Researcher: This site on a HicA family toxin, from a type II toxin-antitoxin system of Rubrivivax gelatinosus, mixes hydrophobic side chains with arginines and glycine-rich loops. How does a nanobody cover the greasy parts while satisfying the polar groups around them?

The target is: MSRHHTTLIRALFHDPPPHNLHWRDVEALLRHVGTSIEPISGARLRVTLNRAEDILHRPHGDEVDSQSVLHVRAFLGRAGVTPAAFEGTGDAAG

The starting nanobody is: DVQLVESGGGLVQPGGSLRLSCAASESISSNSIMAWYRQGPGEQRELVAVIFPSGNTEYADSVKGRFTISRDNAKNMVYLLMSNLRPEDTAVYYCNRLNQPPWGQGTQVTVSS

Predicted structure:
């Protein structure tokens, strides 16, 4: 996993949630790990990965607010995509 | 529940190669993340390799350049090709959906001169 994606996963799981994440980077991470993303209505996206399923909201602007960070975090957590899951798999070694 | 059956382990000399196989009892979803783990004597189970539904892969630093994970969703199979094996690769190897029960019995790999 690239250093960019690993850094973003750590940021998504940071407490307190960051305020300056961009949706395009979150969406790129979701695609990198193979999330199925299906637009359903308005800003709503049905996402599926590793038996986890959820409905996420594309933010109105570029920035992801804290509530949306927690929502993405919860989805990724249920899919098993956490900072701990990839310990020892840094791009610095590859 | 899906049962995962690992096979292909054995005794091999340092520098040797093995290919491990993981068969699922039922269809593996195309949205599944599949992974190989290993557990050496007295050690915790550790992640070795991951293959995402996107086809992207990730490897533990200790195996990068030597191991290759792959999958064949049509056959419900996941593979781990291990090359240039070292004694420290000795472990029971498990496939799994990224640390999600249930776990299979695993397959023993022993690298010894």
């Amino acid at each position: 996993m690239s250093r960019h994606h690993t850094t973003l996963i750590r940021a998504l799981f940071h407490d307190p949630p960051p305020h300056n994440l961009h949706w395009r980077d979150v969406e790129a991470l979701l695609r990198h790990v193979g999330t199925s993303i299906e637009p359903i209505s308005g800003a709503r996206l049905r996402v599926t990965l590793n038996r986890a399923e959820d409905i996420l909201h594309r933010p109105h602007g570029d920035e992801v607010d804290s509530q949306s960070v927690l929502h993405v975090r919860a989805f990724l957590g249920r899919a098993g995509v956490t900072p701990a899951a990839f310990e020892g798999t840094g791009d610095a070694a590859g | 529940d899906v049962q995962l059956v690992e096979s292909g382990g054995g005794l091999v000399q340092p520098g040797g190669s093995l290919r491990l196989s993981c068969a699922a009892s039922e269809s593996i979803s195309s949205n599944s993340i599949m992974a190989w783990y290993r557990q050496g004597p007295g050690e915790q189970r550790e992640l070795v390799a991951v293959i995402f539904p996107s086809g992207n892969t990730e490897y533990a630093d200790s195996v990068k350049g030597r191991f290759t994970i792959s999958r064949d969703n049509a056959k419900n199979m996941v593979y781990l090709l291990m090359s240039n094996l070292r004694p420290e690769d000795t472990a029971v190897y498990y496939c799994n959906r990224l640390n999600q029960p249930p776990w299979g019995q695993g397959t023993q790999v022993t690298v010894s001169s």

Modeller: We can compare each design with the reference, the best design so far. All structures and binding effects here are computational predictions, not measurements. Numbering is sequential along each chain and follows no antibody scheme.

Researcher: The binder's Pro53, in CDR2, rests against target Gly34 and Leu49. What does P53G do?

Modeller: Computed binding goes down. Glycine only grazes target Val33 and Gly34. Losing the ring's packing probably outweighs a new hydrogen bond from binder Asn31 to the target's Thr48 backbone.

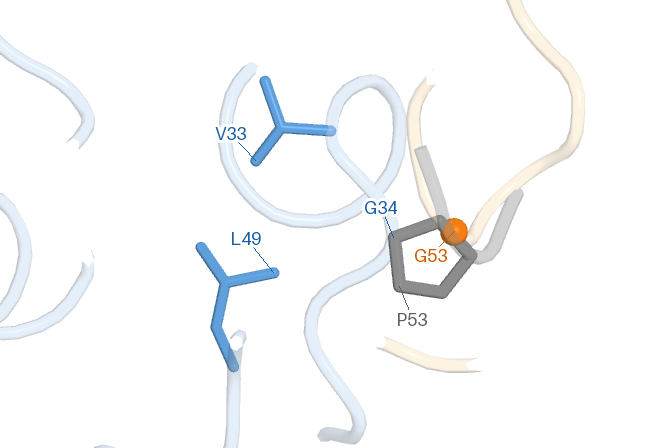
P53G near target Val33, Gly34 and Leu49, with the old side chain gray, the new orange and target residues blue. In every panel, a dashed line is a polar contact in that particular model; some don't hold up in repeat predictions, and the text doesn't count them.

Researcher: And F52L+L98I? Binder Phe52 contacts target Met1, Val33 and Phe86, while Leu98 in CDR3 meets target Gly80.

Modeller: Predicted affinity is lower. Ile98 adds target Ala85 and Phe86, but Leu52 keeps only Val33, and binder Leu47 loses Phe86. The missing aromatic ring may be responsible, though neither mutation is isolated.

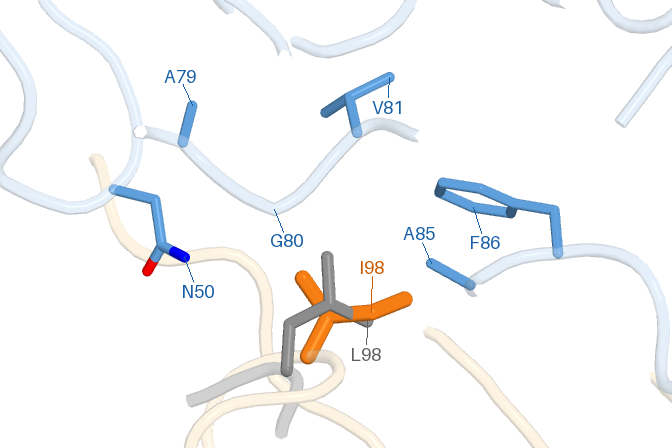
L98I beside target Gly80, Ala85 and Phe86.

Researcher: Binder Ser32 brushes target Asn50, and binder Ser54 hydrogen-bonds to the target's His32 backbone. What about S32A+S54Y?

Modeller: That is a large predicted loss, with no reliable placement of the nanobody. Tyrosine may be too bulky for the serine's niche, but the alanine could contribute.

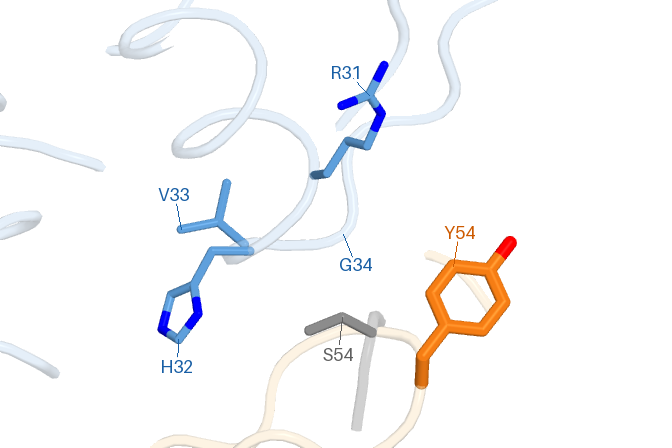
S54Y overlaid on the reference pose, near target His32 and Val33.

Researcher: Binder Glu58 lies against target Met1 and hydrogen-bonds to its backbone. How does E58M fare?

Modeller: Predicted binding is sharply reduced, and the pose becomes uncertain. Methionine's side chain cannot replace that hydrogen bond, which may matter in this background.

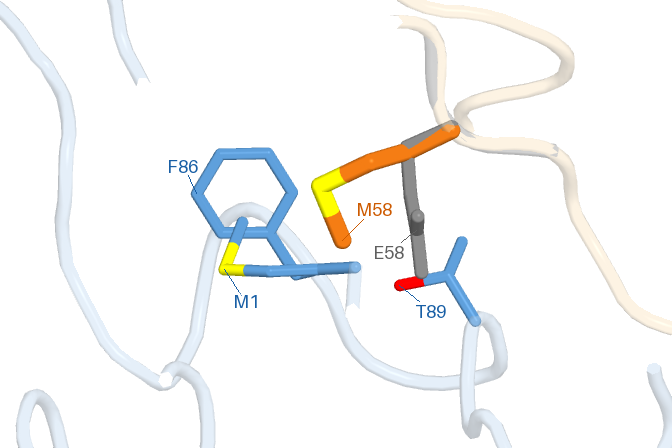
E58M overlaid on the reference pose, near target Met1, Phe86 and Thr89.

Researcher: What if F52R replaces the ring lying among target Met1, Val33 and Phe86?

Modeller: It is predicted to be strongly deleterious. No dependable complex emerges, plausibly because burying a charge among hydrophobic side chains is costly.

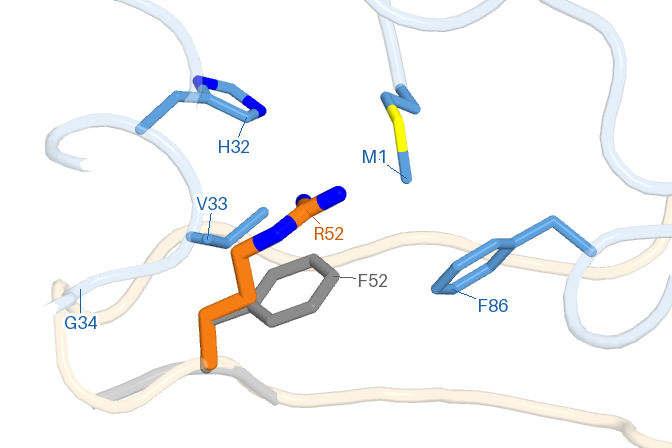
F52R overlaid on the reference pose, among target Met1, Val33 and Phe86.

Researcher: And F52R+S54P, which also changes the serine bonded to target His32?

Modeller: Computed binding goes far down, without a trustworthy pose. Proline lacks serine's hydroxyl, but F52R alone could account for the result.

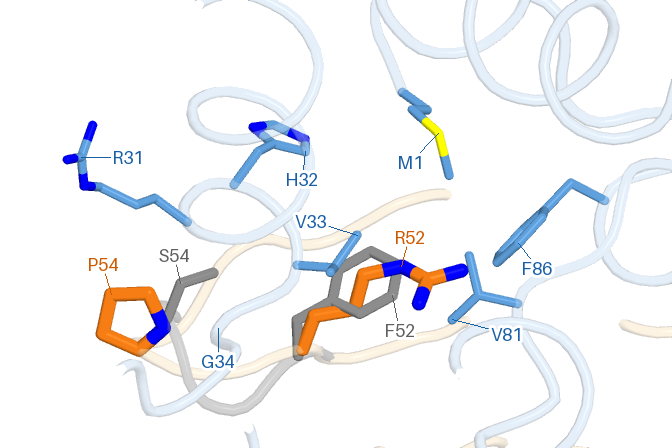
F52R+S54P overlaid on the reference pose, near target Met1, His32, Val33 and Phe86.

Researcher: In CDR1, Asn31 touches target Thr48, Ile33 touches target Leu49 and Asn50, and both bond to Asn50 through their backbones. What happens with N31Y+I33N?

Modeller: Predicted binding is reduced. Both backbone bonds persist, Tyr31 meets target Ser36, and Asn33 bonds to the target's Ala79 backbone. Packing against Thr48 and Leu49 disappears, however, and the new contacts apparently do not compensate.

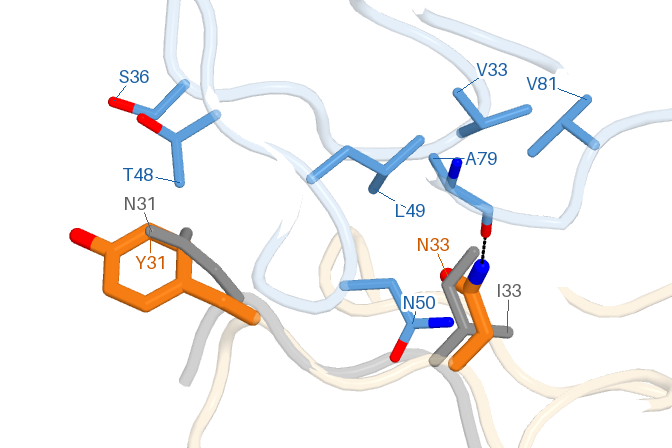
N31Y+I33N near target Ser36, Thr48, Leu49, Asn50 and Ala79.

Researcher: What does L98N do where the binder's leucine meets target Gly80?

Modeller: Predicted affinity is much lower, and no pose is convincing. With target Val81 and Phe86 nearby, this spot probably suits a hydrocarbon better than an amide.

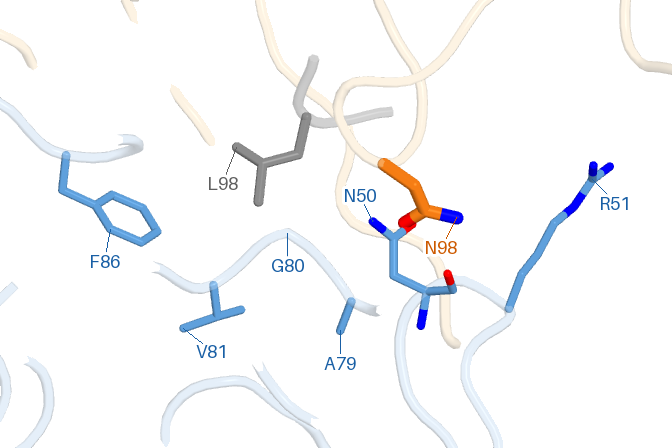
L98N overlaid on the reference pose, near target Gly80, Val81 and Phe86.

Researcher: Pro101 in CDR3 makes no lasting contact with the target. What about P101E?

Modeller: Computed binding goes up, and this design becomes the reference. Glu101 has no stable contact either. Binder Asn31 and Asn99 gain hydrogen bonds to the backbones of target Leu49 and Gly80, respectively, while binder Leu98 leaves Gly80. Removing proline may let the loop settle differently, or the charge may suit the target's arginines, but direct contacts do not explain it.

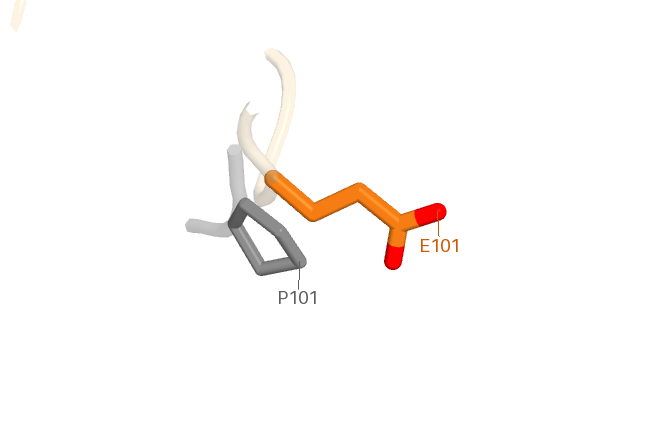
P101E, with no target residue close enough to draw.

Researcher: With Glu101 carried forward, what does P53L do to the proline sitting against target Gly34 and Leu49?

Modeller: It brings a large predicted loss and leaves the placement unresolved. Leucine may be too large so close to the target backbone.

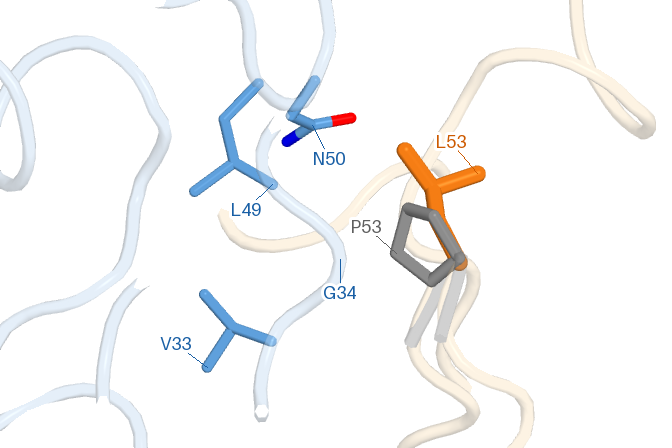
P53L near target Val33, Gly34 and Leu49.

Researcher: And P53G+E58G? Binder Pro53 has those same partners, while binder Glu58 now only skims target Ser2 and His32.

Modeller: Predicted binding is improved, so both mutations join P101E in the reference. The glycines hardly touch the target, but binder Thr57 gains a backbone-to-backbone bond with target Met1, and binder Leu98 reaches target Val81. Binder Asn31 trades its bond to target Leu49 for one to Ser36.

Added flexibility may let CDR2 reseat. P53G alone lowered computed binding earlier, so context seems to matter, and Glu58 may be easier to replace once its Met1 bond has gone. Neither glycine can be credited separately.

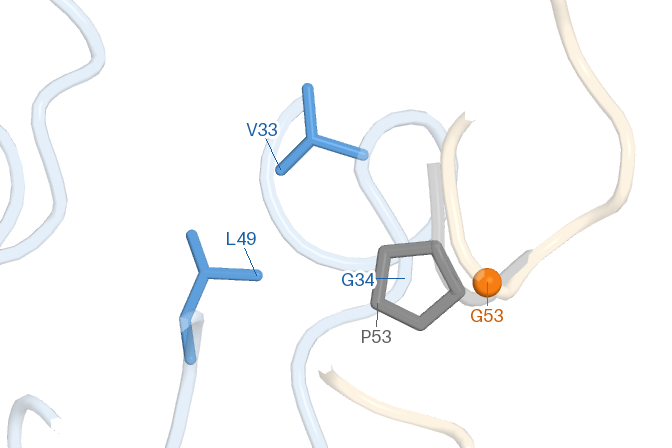
P53G near target Val33, Gly34 and Leu49.

Researcher: Binder Ser32 still brushes target Asn50, and binder Phe52 still spans target Met1, Val33 and Phe86. How does S32V+F52P compare?

Modeller: The pair is predicted to be deleterious. Val32 remains peripheral, Pro52 retains only Val33, and binder Asn31 loses its packing with target Leu49. Poorer coverage of the hydrophobic patch is the likeliest cause.

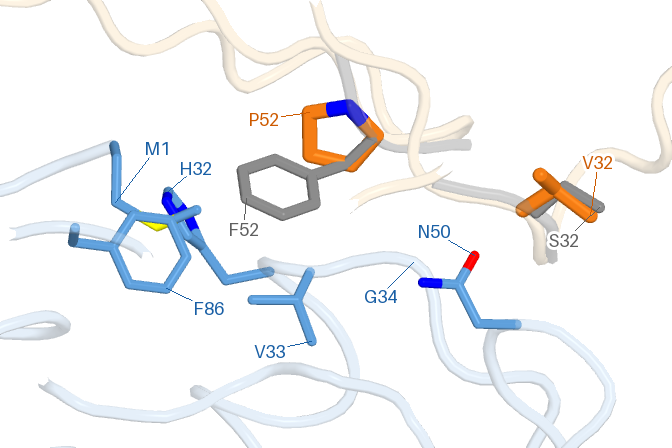
S32V+F52P near target Met1, Val33, Asn50 and Phe86.

Researcher: What about F52S+R97K? Besides that ring, it changes binder Arg97, which lies against target Asn50 and the like-charged Arg51.

Modeller: Computed binding goes down steeply, with no credible pose. Lysine preserves the charge, whereas serine gives up the aromatic surface. That points toward position 52, although the effects cannot be separated.

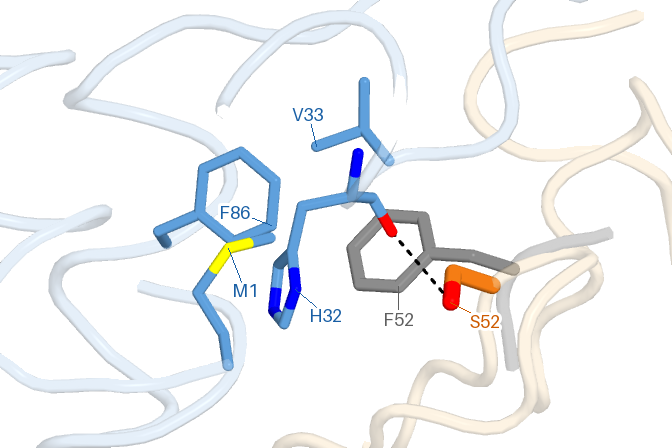
F52S near target Met1, Val33 and Phe86.

Researcher: Binder Asn56 leans on target His32 and hydrogen-bonds to both its backbone and its side chain. What follows from N56S?

Modeller: Predicted affinity is far lower. Ser56 bonds instead to the backbones of target Met1 and Ala93, and binder Asn31 and Leu47 lose contacts. Serine is probably too short to reproduce the amide's hold on His32.

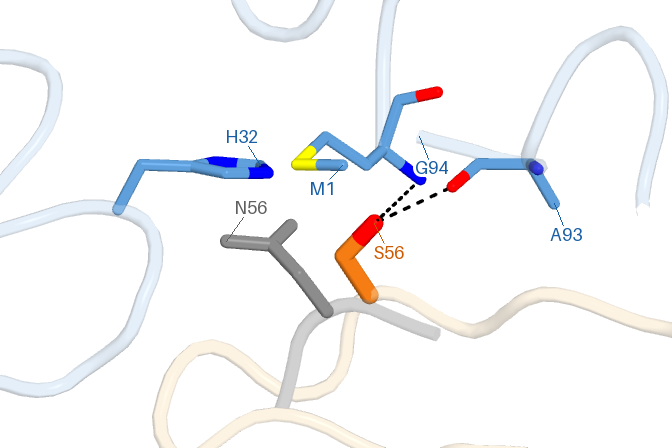
N56S near target Met1, His32 and Ala93.

Researcher: Binder Val50 only just reaches target Phe86. What does V50M give?

Modeller: It gives a predicted loss. Met50 does contact Phe86, but binder Leu47 and Leu98 both lose that ring, and Leu98 also loses target Val81. The longer side chain seems to displace its neighbours.

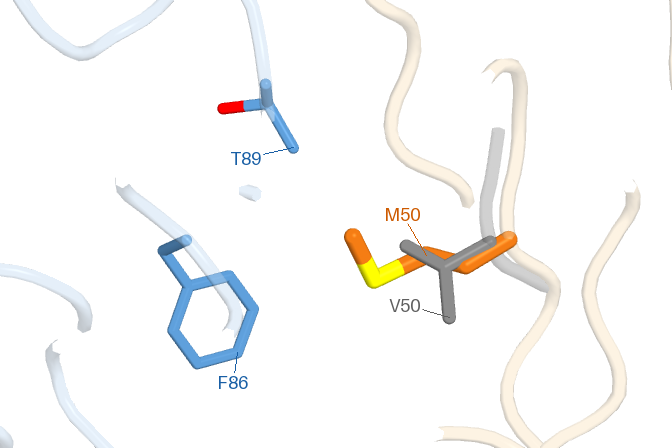
V50M near target Phe86 and Thr89.

Researcher: And G53R, where the binder's glycine lightly touches target Val33 and Gly34?

Modeller: Predicted binding is greatly reduced, and the bound arrangement is uncertain. As with leucine here, there is probably too little room.

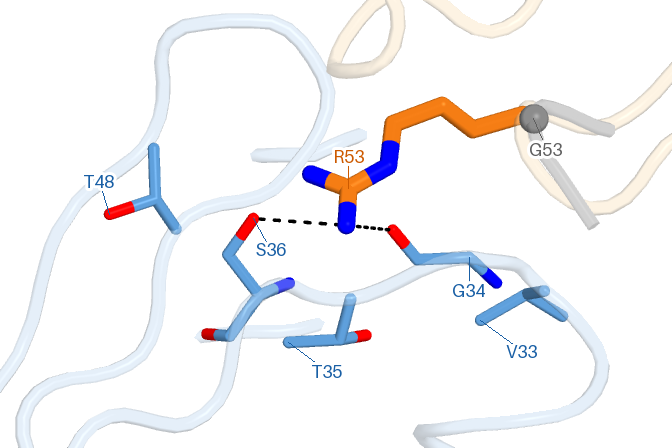
G53R near target Val33, Gly34, Ser36 and Thr48.

Researcher: How does N56Y fare, replacing the amide bonded to target His32?

Modeller: It is predicted to be highly deleterious. Tyr56 still rests on His32 but forms no hydrogen bond to it. Binder Leu47, Thr57 and Asp61 also lose their links to target Phe86, Met1 and Gly90, respectively. Together with N56S, this suggests that the amide's bonding geometry matters more than contact alone.

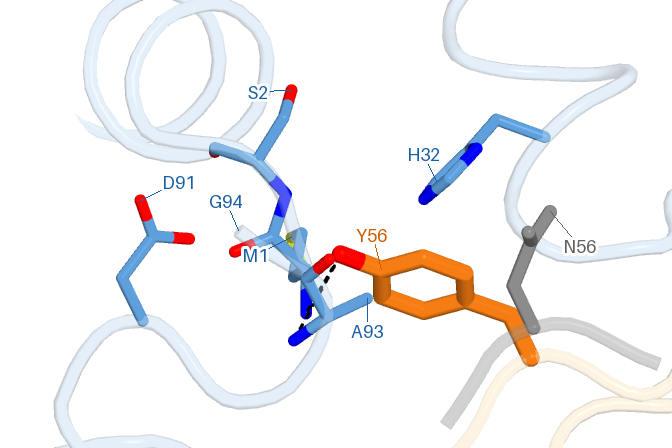
N56Y near target Met1, His32 and Ala93.

Researcher: Which design is best overall?

Modeller: It is P53G+E58G+P101E, with much higher predicted affinity than the start and a confidently modelled interface.

Its sequence is: DVQLVESGGGLVQPGGSLRLSCAASESISSNSIMAWYRQGPGEQRELVAVIFGSGNTGYADSVKGRFTISRDNAKNMVYLLMSNLRPEDTAVYYCNRLNQEPWGQGTQVTVSS

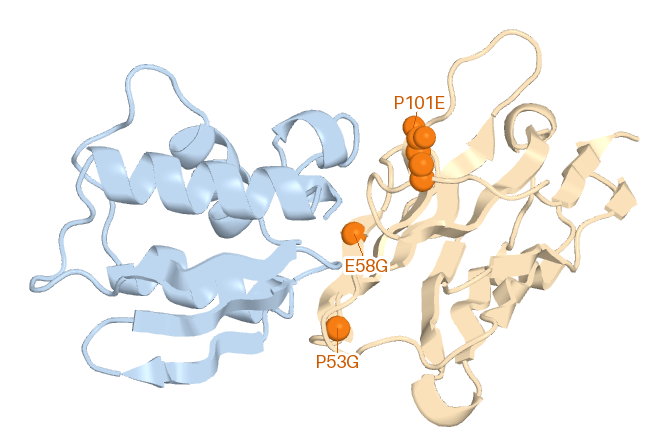
The final complex, with the target pale blue, the binder pale orange and the P53G+E58G+P101E positions as orange spheres.

Researcher: What does this target want from a binder?

Modeller: The predictions favor hydrophobic cover around target Phe86, supplied by binder Phe52, Leu47 and Leu98, with the aromatic ring also reaching target Met1 and Val33. Beside that patch, they favor an amide at binder position 56 and probably a small hydroxyl side chain at 54, both bonding to target His32. Binder Asn31 and Ile33 cover target Leu49 and hold Asn50 through their backbones, while binder Thr57, Asp61, Lys64 and Asn99 bond to the target's main chain.

They also favor glutamate over proline at binder position 101 and, in that background, glycines at 53 and 58 together. They disfavor bulk at 50 or 53, a smaller or charged residue at 52, a polar one at 98, and trading the hydrogen bonds of Asn56 for packing alone.